# Varying an antibody Fv against a UrcA family protein

The target was a UrcA family protein from Hyphomonadaceae, possibly a single domain of it. Its modelled binding site combined a patch of β-strands with the neighbouring loops.

Target sequence: MMFRFAALFAATALAAMPAAASTLFTAELQTPVEETTRIAAYDAIWICEADTCEAVLNRRTATVRVCKRVVEELGPINAFGTTSDPLTEDEITECNASLN

Starting Fv: VH: EVQLVESGGGLVQPGGSLRLSCAASGFTFSSHWMNWVRQAPGKGLEWVGEIEDKANDYTTHYAESVKGRFTISRDDSKNSLYLQMNSLKTEDTAVYYCAREVVKYDSSGNLPYGFDPWGQGTTVTVSS VL: DIVMTQTPLSLSVTPGQPASISCKSSQSLLAIIGITFLNWVLQKPGQSPQRLIYEASNRLSGVPDRFSGSGSGTDFTLKISRVEAEDVGVYYCMQVLDFFTFGQGTKLEIK

Folding the sequences together gives this model.
């Protein structure tokens, strides 16, 4: 397992959490998790249940750049963003392309 | 002590313009998102808009009731937030508050997300 | 748009008696990350608003323990176990999940 937040996940992950967060982001996984899972990505802790992951990020706007950094840890996704600012299907395709 | 002080309110005719200022002190202004909230006489609170920090390119967001007429800006070198109000309507009559958006997780992992502090307000009256 | 609905809009209470304010959101404010995106805000007469409670039930430092918030999802309650004269003002619930929306406010008065 990589060292990042995943390696320190149990004891020190909360102590290393980002200092600022403001907006709930949602990611829909192509491959659901089997049980509630905590994954560190983009300076945040993502909590995943079934095919849905959530985290609070320090931004209002969803971008392909942010998405690419998130999918490095979450894996490929079907949707990403916020209720008011979801990525388009073309942007999702571009986001997942970094995983090739 | 964290403080926010609004100024620039006054009496203006419908169709006119007015610029409000909010002076910030006691915290690192440049790393916080800032908001405007208003309260019409005898009415409740209404969110007006938000401006993000420099890391997010100072992106702004507005309530539908003011979109296209109001512009939020900031000057981090002066610790100042601004609200430019154009094409004013009588329904824009209100006390205008600036508010700091608090987004930091605490040591227990709680997210005390919300507005803290609020300024004392400046009054805008739009009347013939 | 998330709509916040408060009841009652006005409340008159004998000192020392309890008070209860209800707030309902048009959609759930509870995220799977375990955060409930609801604040309670008090505006005392002649003053600016001040925050009382975050995450539906967590009191800010300096807020008396006679104030308690409860609820999750869409139904929330603010209770004051024994109302005091200093508690007069207008209480707002506020969703902070998708930008910001306030309830209509509940004016608390002493009879």
């Amino acid at each position: 397992m990589m060292f990042r937040f995943a390696a320190l996940f149990a004891a020190t992950a909360l102590a290393a959490m980002p200092a600022a967060a403001s907006t709930l982001f949602t990611a829909e996984l192509q491959t659901p998790v089997e049980e509630t899972t905590r994954i560190a990505a983009y300076d945040a802790i993502w909590i995943c249940e079934a095919d849905t992951c959530e985290a609070v990020l320090n931004r209002r706007t969803a971008t392909v750049r942010v998405c690419k950094r998130v999918v490095e840890e979450l894996g490929p996704i079907n949707a990403f963003g916020t209720t008011s600012d979801p990525l388009t299907e073309d942007e999702i395709t571009e986001c997942n392309a970094s995983l090739n | 002590e964290v403080q926010l002080v609004e100024s620039g309110g006054g009496l203006v005719q419908p169709g006119g313009s007015l610029r409000l200022s909010c002076a910030a002190s006691g915290f690192t202004f440049s790393s916080h998102w800032m908001n405007w909230v208003r309260q019409a006489p005898g009415k409740g609170l209404e969110w007006v808009g938000e401006i993000e920090d420099k890391a997010n390119d100072y992106t702004t967001h507005y309530a539908e009731s003011v979109k296209g007429r109001f512009t939020i800006s900031r000057d981090d070198s002066k610790n100042s937030l601004y609200l430019q109000m154009n094409s004013l309507k009588t329904e824009d009559t209100a006390v205008y508050y600036c508010a700091r958006e608090v987004v930091k997780y605490d040591s227990s992992g709680n997210l005390p997300y919300g507005f803290d502090p609020w300024g004392q307000g400046t009054t805008v009256t739009v009347s013939s | 748009d998330i709509v916040m609905t408060q009841t009652p809009l006005s409340l008159s209470v004998t000192p020392g008696q309890p008070a209860s304010i209800s707030c309902k959101s048009s959609q759930s404010l509870l995220a799977i990350i375990g955060i409930t995106f609801l604040n309670w805000v008090l505006q005392k007469p002649g003053q600016s608003p001040q925050r009382l409670i975050y995450e539906a039930s967590n009191r800010l430092s300096g807020v008396p323990d006679r104030f308690s918030g409860s609820g999750s999802g869409t139904d929330f309650t603010l209770k004051i176990s024994r109302v005091e004269a200093e508690d007069v003002g207008v209480y707002y619930c506020m969703q902070v999940l998708d930008f910001f929306t306030f309830g209509q406010g509940t004016k608390l008065e002493i009879k």

All structures and binding effects here were computed rather than measured, and may be mistaken. Antibody residues carry HC or LC for heavy or light chain and are numbered sequentially along each chain; residues without a prefix are the target's.

In the starting model, the target's R60 sat among aromatic and acidic side chains, mostly from the heavy chain. The light chain covered the strands around L24, I47 and E54, while CDR-H3 ran alongside A20, A21 and S22. Each round altered the best design so far, the template, and was judged against it.

## Round 1: HC W33->T + HC E50->Y

When HC W33->T + HC E50->Y was introduced, the prediction was much looser binding. HC W33 had lain against N58, R59 and R60, and HC E50 had formed a salt bridge with R60. The variant could not be placed reliably. Losing both a broad ring and a countercharge probably undid the arginine's pocket, though the two effects could not be separated.

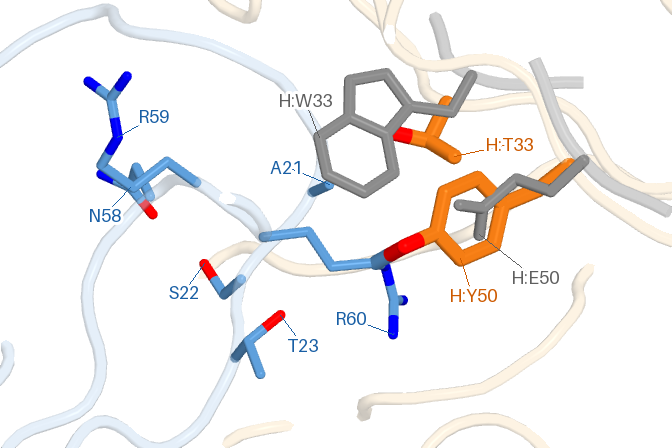
HC W33->T + HC E50->Y near N58, R59 and R60, with old side chains gray, new ones orange and target residues blue. Throughout, dashed lines are the polar contacts of just the one model drawn; the text follows the consensus of the predictions, so the two can differ.

## Round 2: LC L97->V

Modelling suggested that, upon LC L97->V, the binder lost affinity. This CDR-L3 leucine had touched L24, and no dependable binding geometry emerged with valine. Valine is also hydrophobic, but is shorter and branches earlier, so it may have fallen short of L24.

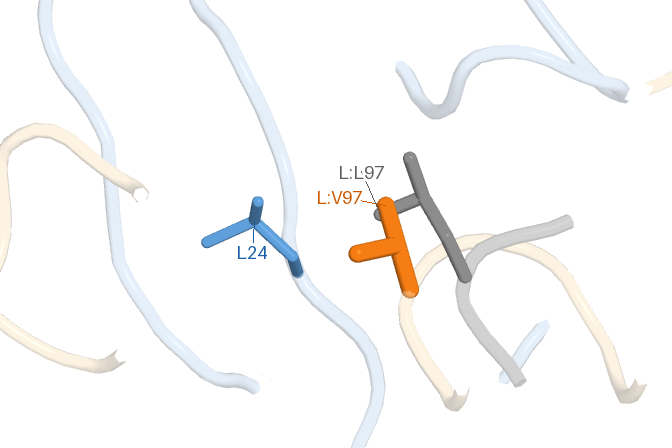
LC L97->V beside the target's L24.

## Round 3: LC F37->L

The predicted interaction between the target and the LC F37->L variant suffered badly. The phenylalanine, in CDR-L1, had also rested against L24. The variant's placement was uncertain, but leucine plausibly could not replace the broad, flat surface of the ring.

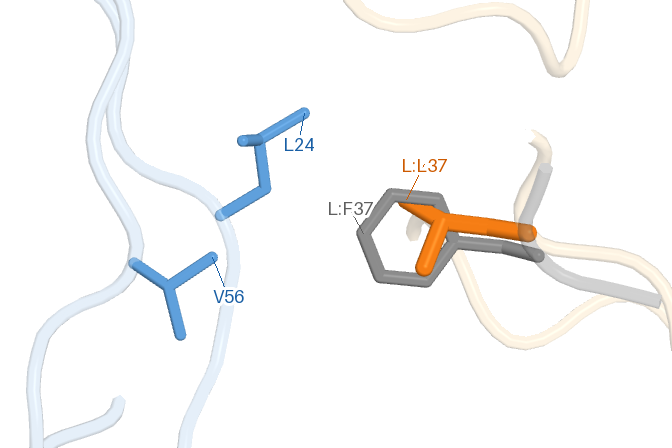
LC F37->L with the target's L24 and V56.

## Round 4: LC I33->Y

With LC I33->Y, the modelled complex seemed more loosely bound. In CDR-L1, the isoleucine had nestled among L24, I47 and E54, its backbone hydrogen-bonded to E54. Tyrosine's contacts could not be established; its long, polar-tipped ring may have fitted this space poorly.

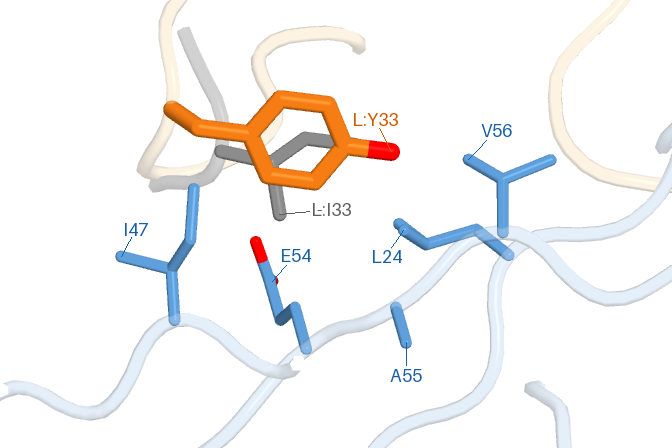
LC I33->Y among the target's L24, I47 and E54.

## Round 5: LC I32->Y

Introducing LC I32->Y gave looser predicted binding. This neighbouring isoleucine had lain across E49, T52 and E54, with its own backbone hydrogen bond to E54. There was no trustworthy model of the new interface, but a bulkier residue could have pushed the loop away from the strands.

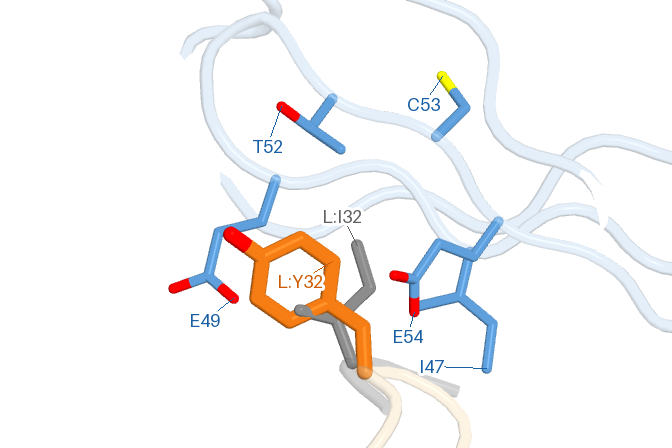
LC I32->Y near the target's E49, T52 and E54.

## Round 6: HC E52->W

Upon HC E52->W, the binder was computed to lose a great deal of affinity. The CDR-H2 glutamate had flanked R60. The variant's position remained unresolved, though tryptophan probably crowded the arginine while removing a nearby negative charge. The starting design was still the template.

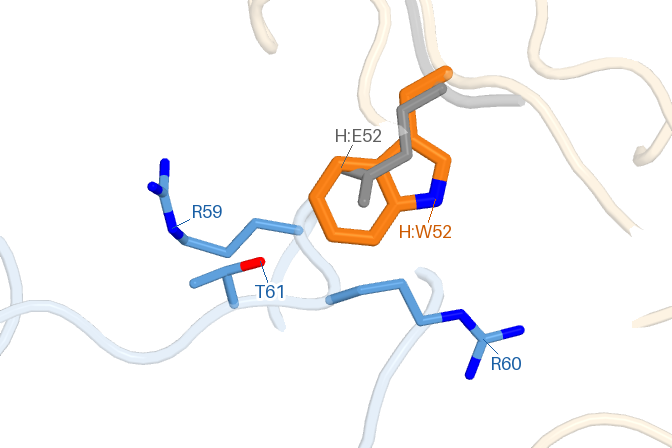
HC E52->W, superimposed on the template's pose, near the target's R59, R60 and T61.

## Round 7: HC V103->S

The modelled interaction benefited from HC V103->S. In CDR-H3, valine had simply leaned against A20, A21 and S22. Serine kept contact with A21 and added a hydrogen bond to its backbone. Exposed peptide groups along this target loop probably suited a smaller residue that allowed hydrogen bonding. This variant became the template.

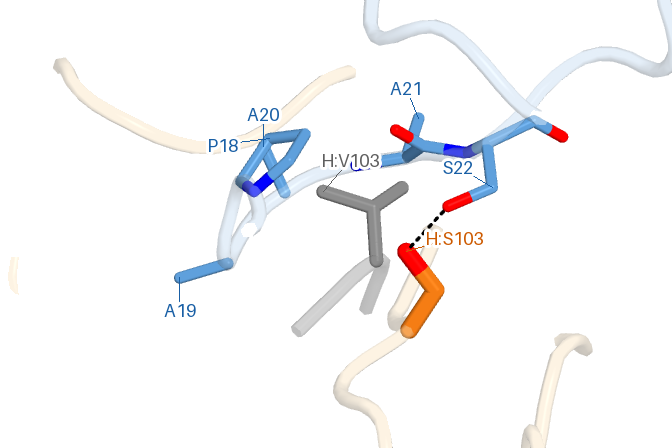
HC V103->S along the target's P18 to S22.

## Round 8: LC D98->Q

With LC D98->Q, the computed complex seemed far more loosely bound. The CDR-L3 aspartate had touched T83 and hydrogen-bonded to S84. Glutamine yielded no reliable arrangement. A short carboxylate may suit these hydroxyl-bearing residues better than a longer, neutral amide.

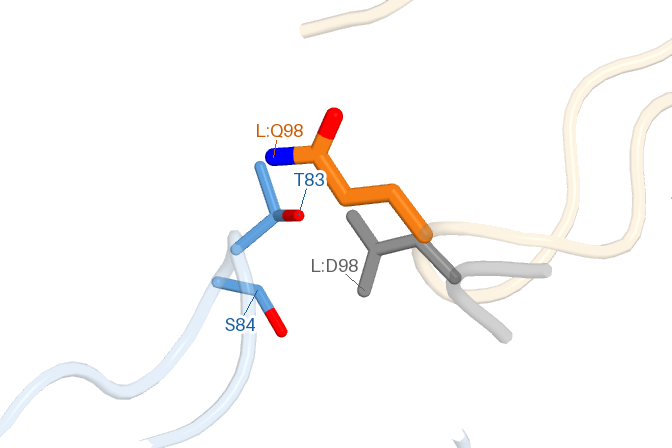
LC D98->Q beside the target's T83 and S84.

## Round 9: HC S103->G

When HC S103->G was introduced, tighter binding was predicted. Serine's contacts with A21 gave way to hydrogen bonds from the glycine backbone to S22, including a main-chain pairing. Having no side chain presumably let the two backbones approach more closely. Glycine was carried forward.

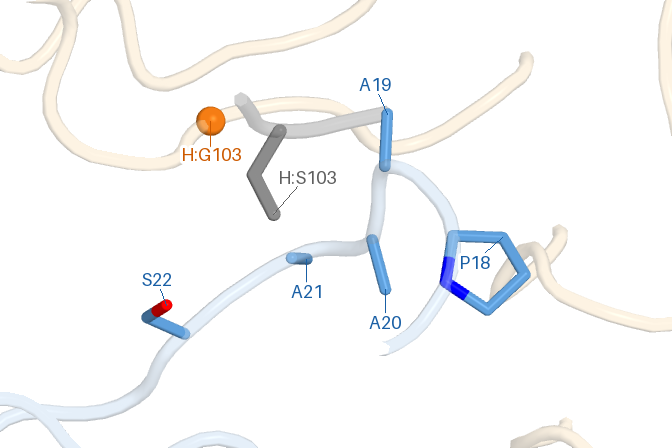
HC S103->G alongside the target's A20, A21 and S22.

## Round 10: HC H32->F

Modelling suggested that, upon HC H32->F, the binder roughly retained its affinity. The CDR-H1 histidine had hydrogen-bonded to the backbone of A19, whereas phenylalanine rested against that residue. The nonpolar contact apparently made up for the polar one, and the template kept histidine.

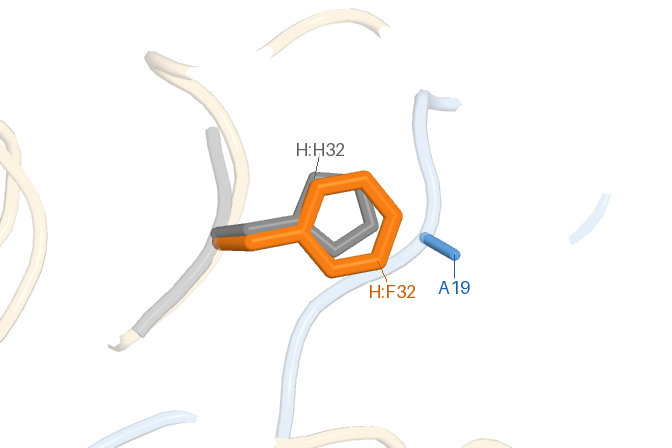
HC H32->F next to the target's A19.

## Round 11: LC D98->L

The predicted interaction with the LC D98->L variant suffered severely. In this template, aspartate touched only T83. Leucine reached both T83 and S84, and HC W33 gained contact with T23, but HC Y113 lost its packing against A21 and S22. Since glutamine had also fared badly, aspartate's charge or compact shape probably mattered, although its local contacts did not explain so large an effect.

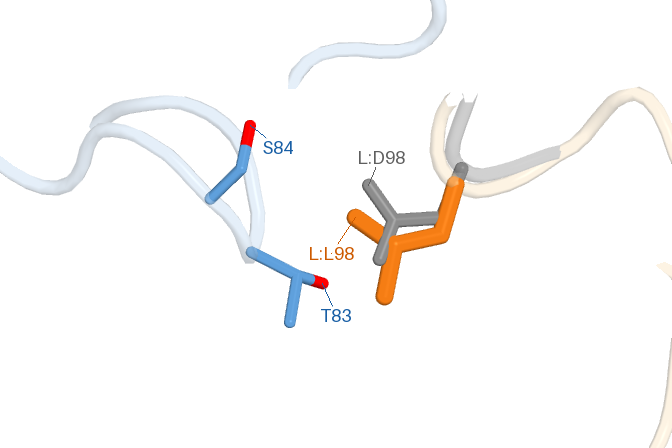
LC D98->L with the target's T83 and S84.

## Round 12: LC A31->I + LC F99->Q

With LC A31->I + LC F99->Q, the modelled complex seemed much more loosely bound. LC A31 had sat against L24, and LC F99 against R60. The variant could not be positioned with any certainty. Crowding at L24, loss of an aromatic face beside the arginine, or both could have been responsible.

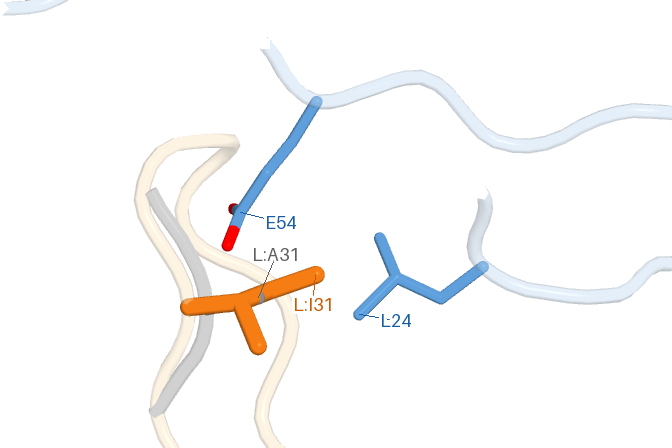
LC A31->I near the target's L24 and E54.

## Round 13: HC H32->Y + HC G103->S

Introducing HC H32->Y + HC G103->S loosened predicted binding. Tyrosine lost histidine's hydrogen bond to A19 and found no lasting partner. Serine touched A21 and S22 without glycine's backbone hydrogen bonds, while HC E101 and HC Y113 lost contact with A21. The result agreed with the earlier preference for glycine over serine, though tyrosine may have contributed.

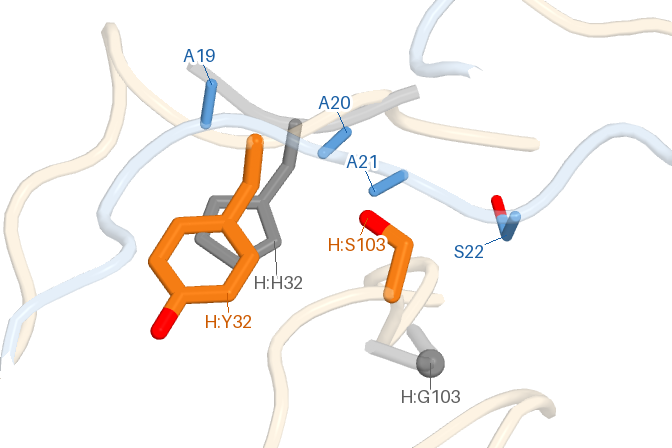
HC H32->Y + HC G103->S along the target's A19 to S22.

## Round 14: LC I33->G

Upon LC I33->G, the binder was predicted to lose affinity. Isoleucine's snug fit against L24, I47 and E54 disappeared, along with its backbone hydrogen bond to E54. Glycine only grazed F3, R4 and I47, and a new contact between HC L111 and S22 did not compensate. Taken with the tyrosine result, this suggested a need for a medium-sized hydrophobic side chain.

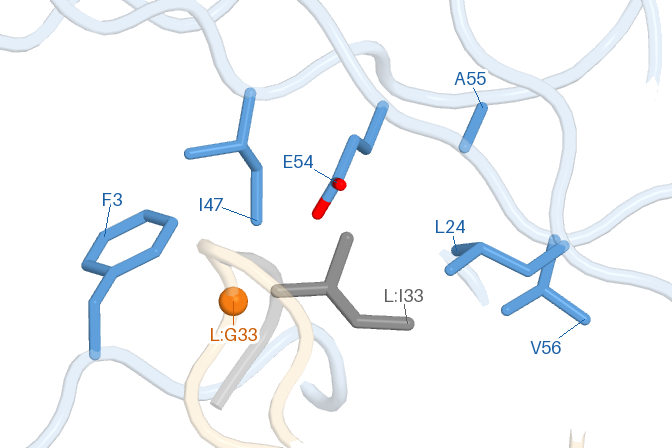
LC I33->G amid the target's F3, L24, I47 and E54.

## Round 15: HC S31->D + HC Y113->K

The computed interaction benefited greatly from HC S31->D + HC Y113->K. In CDR-H1, serine had only brushed P18, A19 and A20, and aspartate stayed similarly peripheral. In CDR-H3, lysine kept tyrosine's hydrogen bond to the S22 backbone, but lost its packing against A21 and S22 and its hydrogen bond to R60. Elsewhere, HC E52 gained a hydrogen bond to the R60 backbone.

These contacts did not readily explain the gain, especially as lysine put a positive charge near R60. The surrounding glutamates may have offset that repulsion. Neither change was tested alone, and both entered the template.

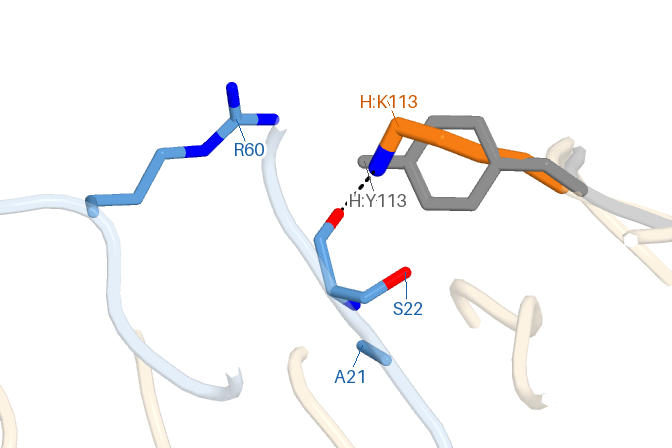
HC Y113->K near the target's A21, S22 and R60.

## Round 16: HC N56->D

With HC N56->D, the modelled complex seemed about as tightly bound. The CDR-H2 asparagine had hydrogen-bonded to the N58 backbone and touched R59. Aspartate formed a salt bridge with R59 and hydrogen bonds to T61 and the R60 backbone, and CDR-H3 gained contacts with S22 and V56.

However, HC E52 lost its bond to the R60 backbone, HC E50 its packing against R60, and LC E55 its salt bridge with R4. Gains and losses apparently cancelled, and the template kept asparagine.

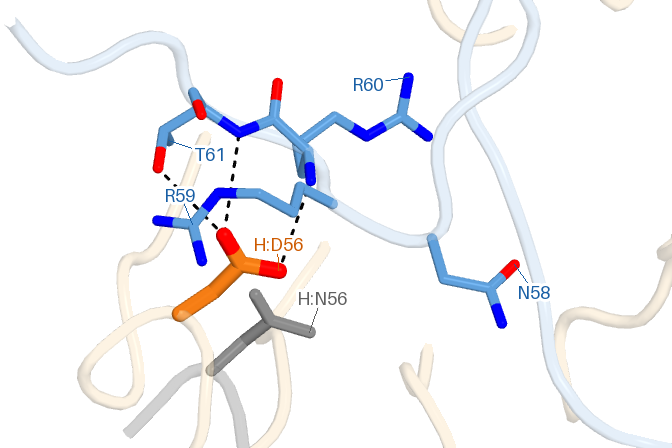
HC N56->D beside the target's N58 to T61.

## Round 17: HC E101->W

When HC E101->W was introduced, far looser binding was predicted. This CDR-H3 glutamate had touched A21 and formed a salt bridge with R60; tryptophan instead hydrogen-bonded to S22. HC L111 gained contact with V56, and HC K113 no longer lay close to R60, but the missing countercharge or added bulk probably outweighed both. The template kept glutamate.

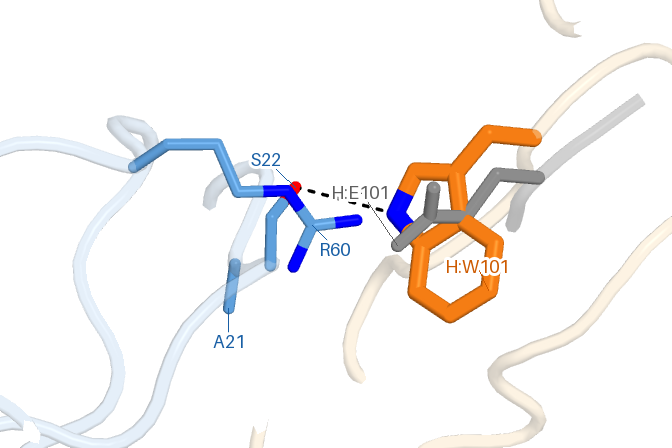
HC E101->W near the target's A21, S22 and R60.

## The final design: HC S31->D + HC V103->G + HC Y113->K

The round 15 variant ranked best overall, with predicted binding far better than the start and a confidently modelled interface. Its light chain was unchanged.

Final Fv: VH: EVQLVESGGGLVQPGGSLRLSCAASGFTFSDHWMNWVRQAPGKGLEWVGEIEDKANDYTTHYAESVKGRFTISRDDSKNSLYLQMNSLKTEDTAVYYCAREVGKYDSSGNLPKGFDPWGQGTTVTVSS VL: DIVMTQTPLSLSVTPGQPASISCKSSQSLLAIIGITFLNWVLQKPGQSPQRLIYEASNRLSGVPDRFSGSGSGTDFTLKISRVEAEDVGVYYCMQVLDFFTFGQGTKLEIK

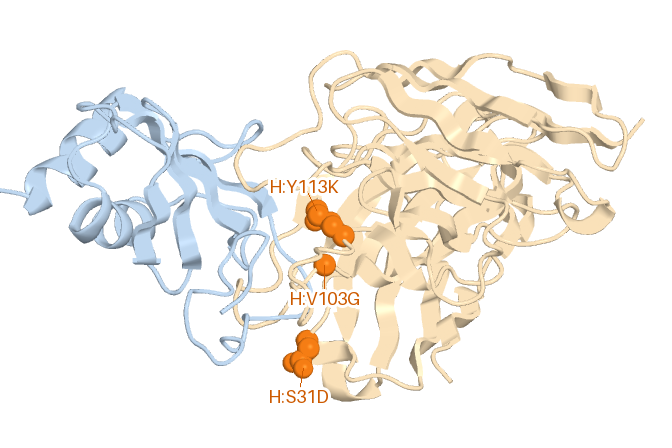
The whole final complex, with the target pale blue, the binder pale orange and side chains that differ from the start as orange spheres.

## What this target wants from a binder

The predictions favored an acidic, aromatic pocket for R60: HC E50 and HC E101 supplied salt bridges, HC E52 bonded to its backbone, and HC W33, HC H61 and LC F99 lined the sides. At the strands, they favored closely fitted hydrophobic residues, with LC A31, LC I33, LC F37 and LC L97 around L24, and the backbones of LC I32 and LC I33 bonded to E54.

Along A20 to S22, the preference at HC position 103 ran from glycine to serine to valine, probably because close backbone approach mattered. In the final model, that glycine hydrogen-bonded to S22 and the A20 backbone. Aspartate was preferred at LC position 98, facing T83 and S84, while HC D31 and HC K113 were supported only as a pair.

HC H32->F and HC N56->D were tolerated without predicted benefit. The models argued against putting tryptophan in place of the glutamates around R60, trimming the side chains around L24, exchanging the CDR-L1 isoleucines that face E54 for tyrosine, or neutralizing LC D98.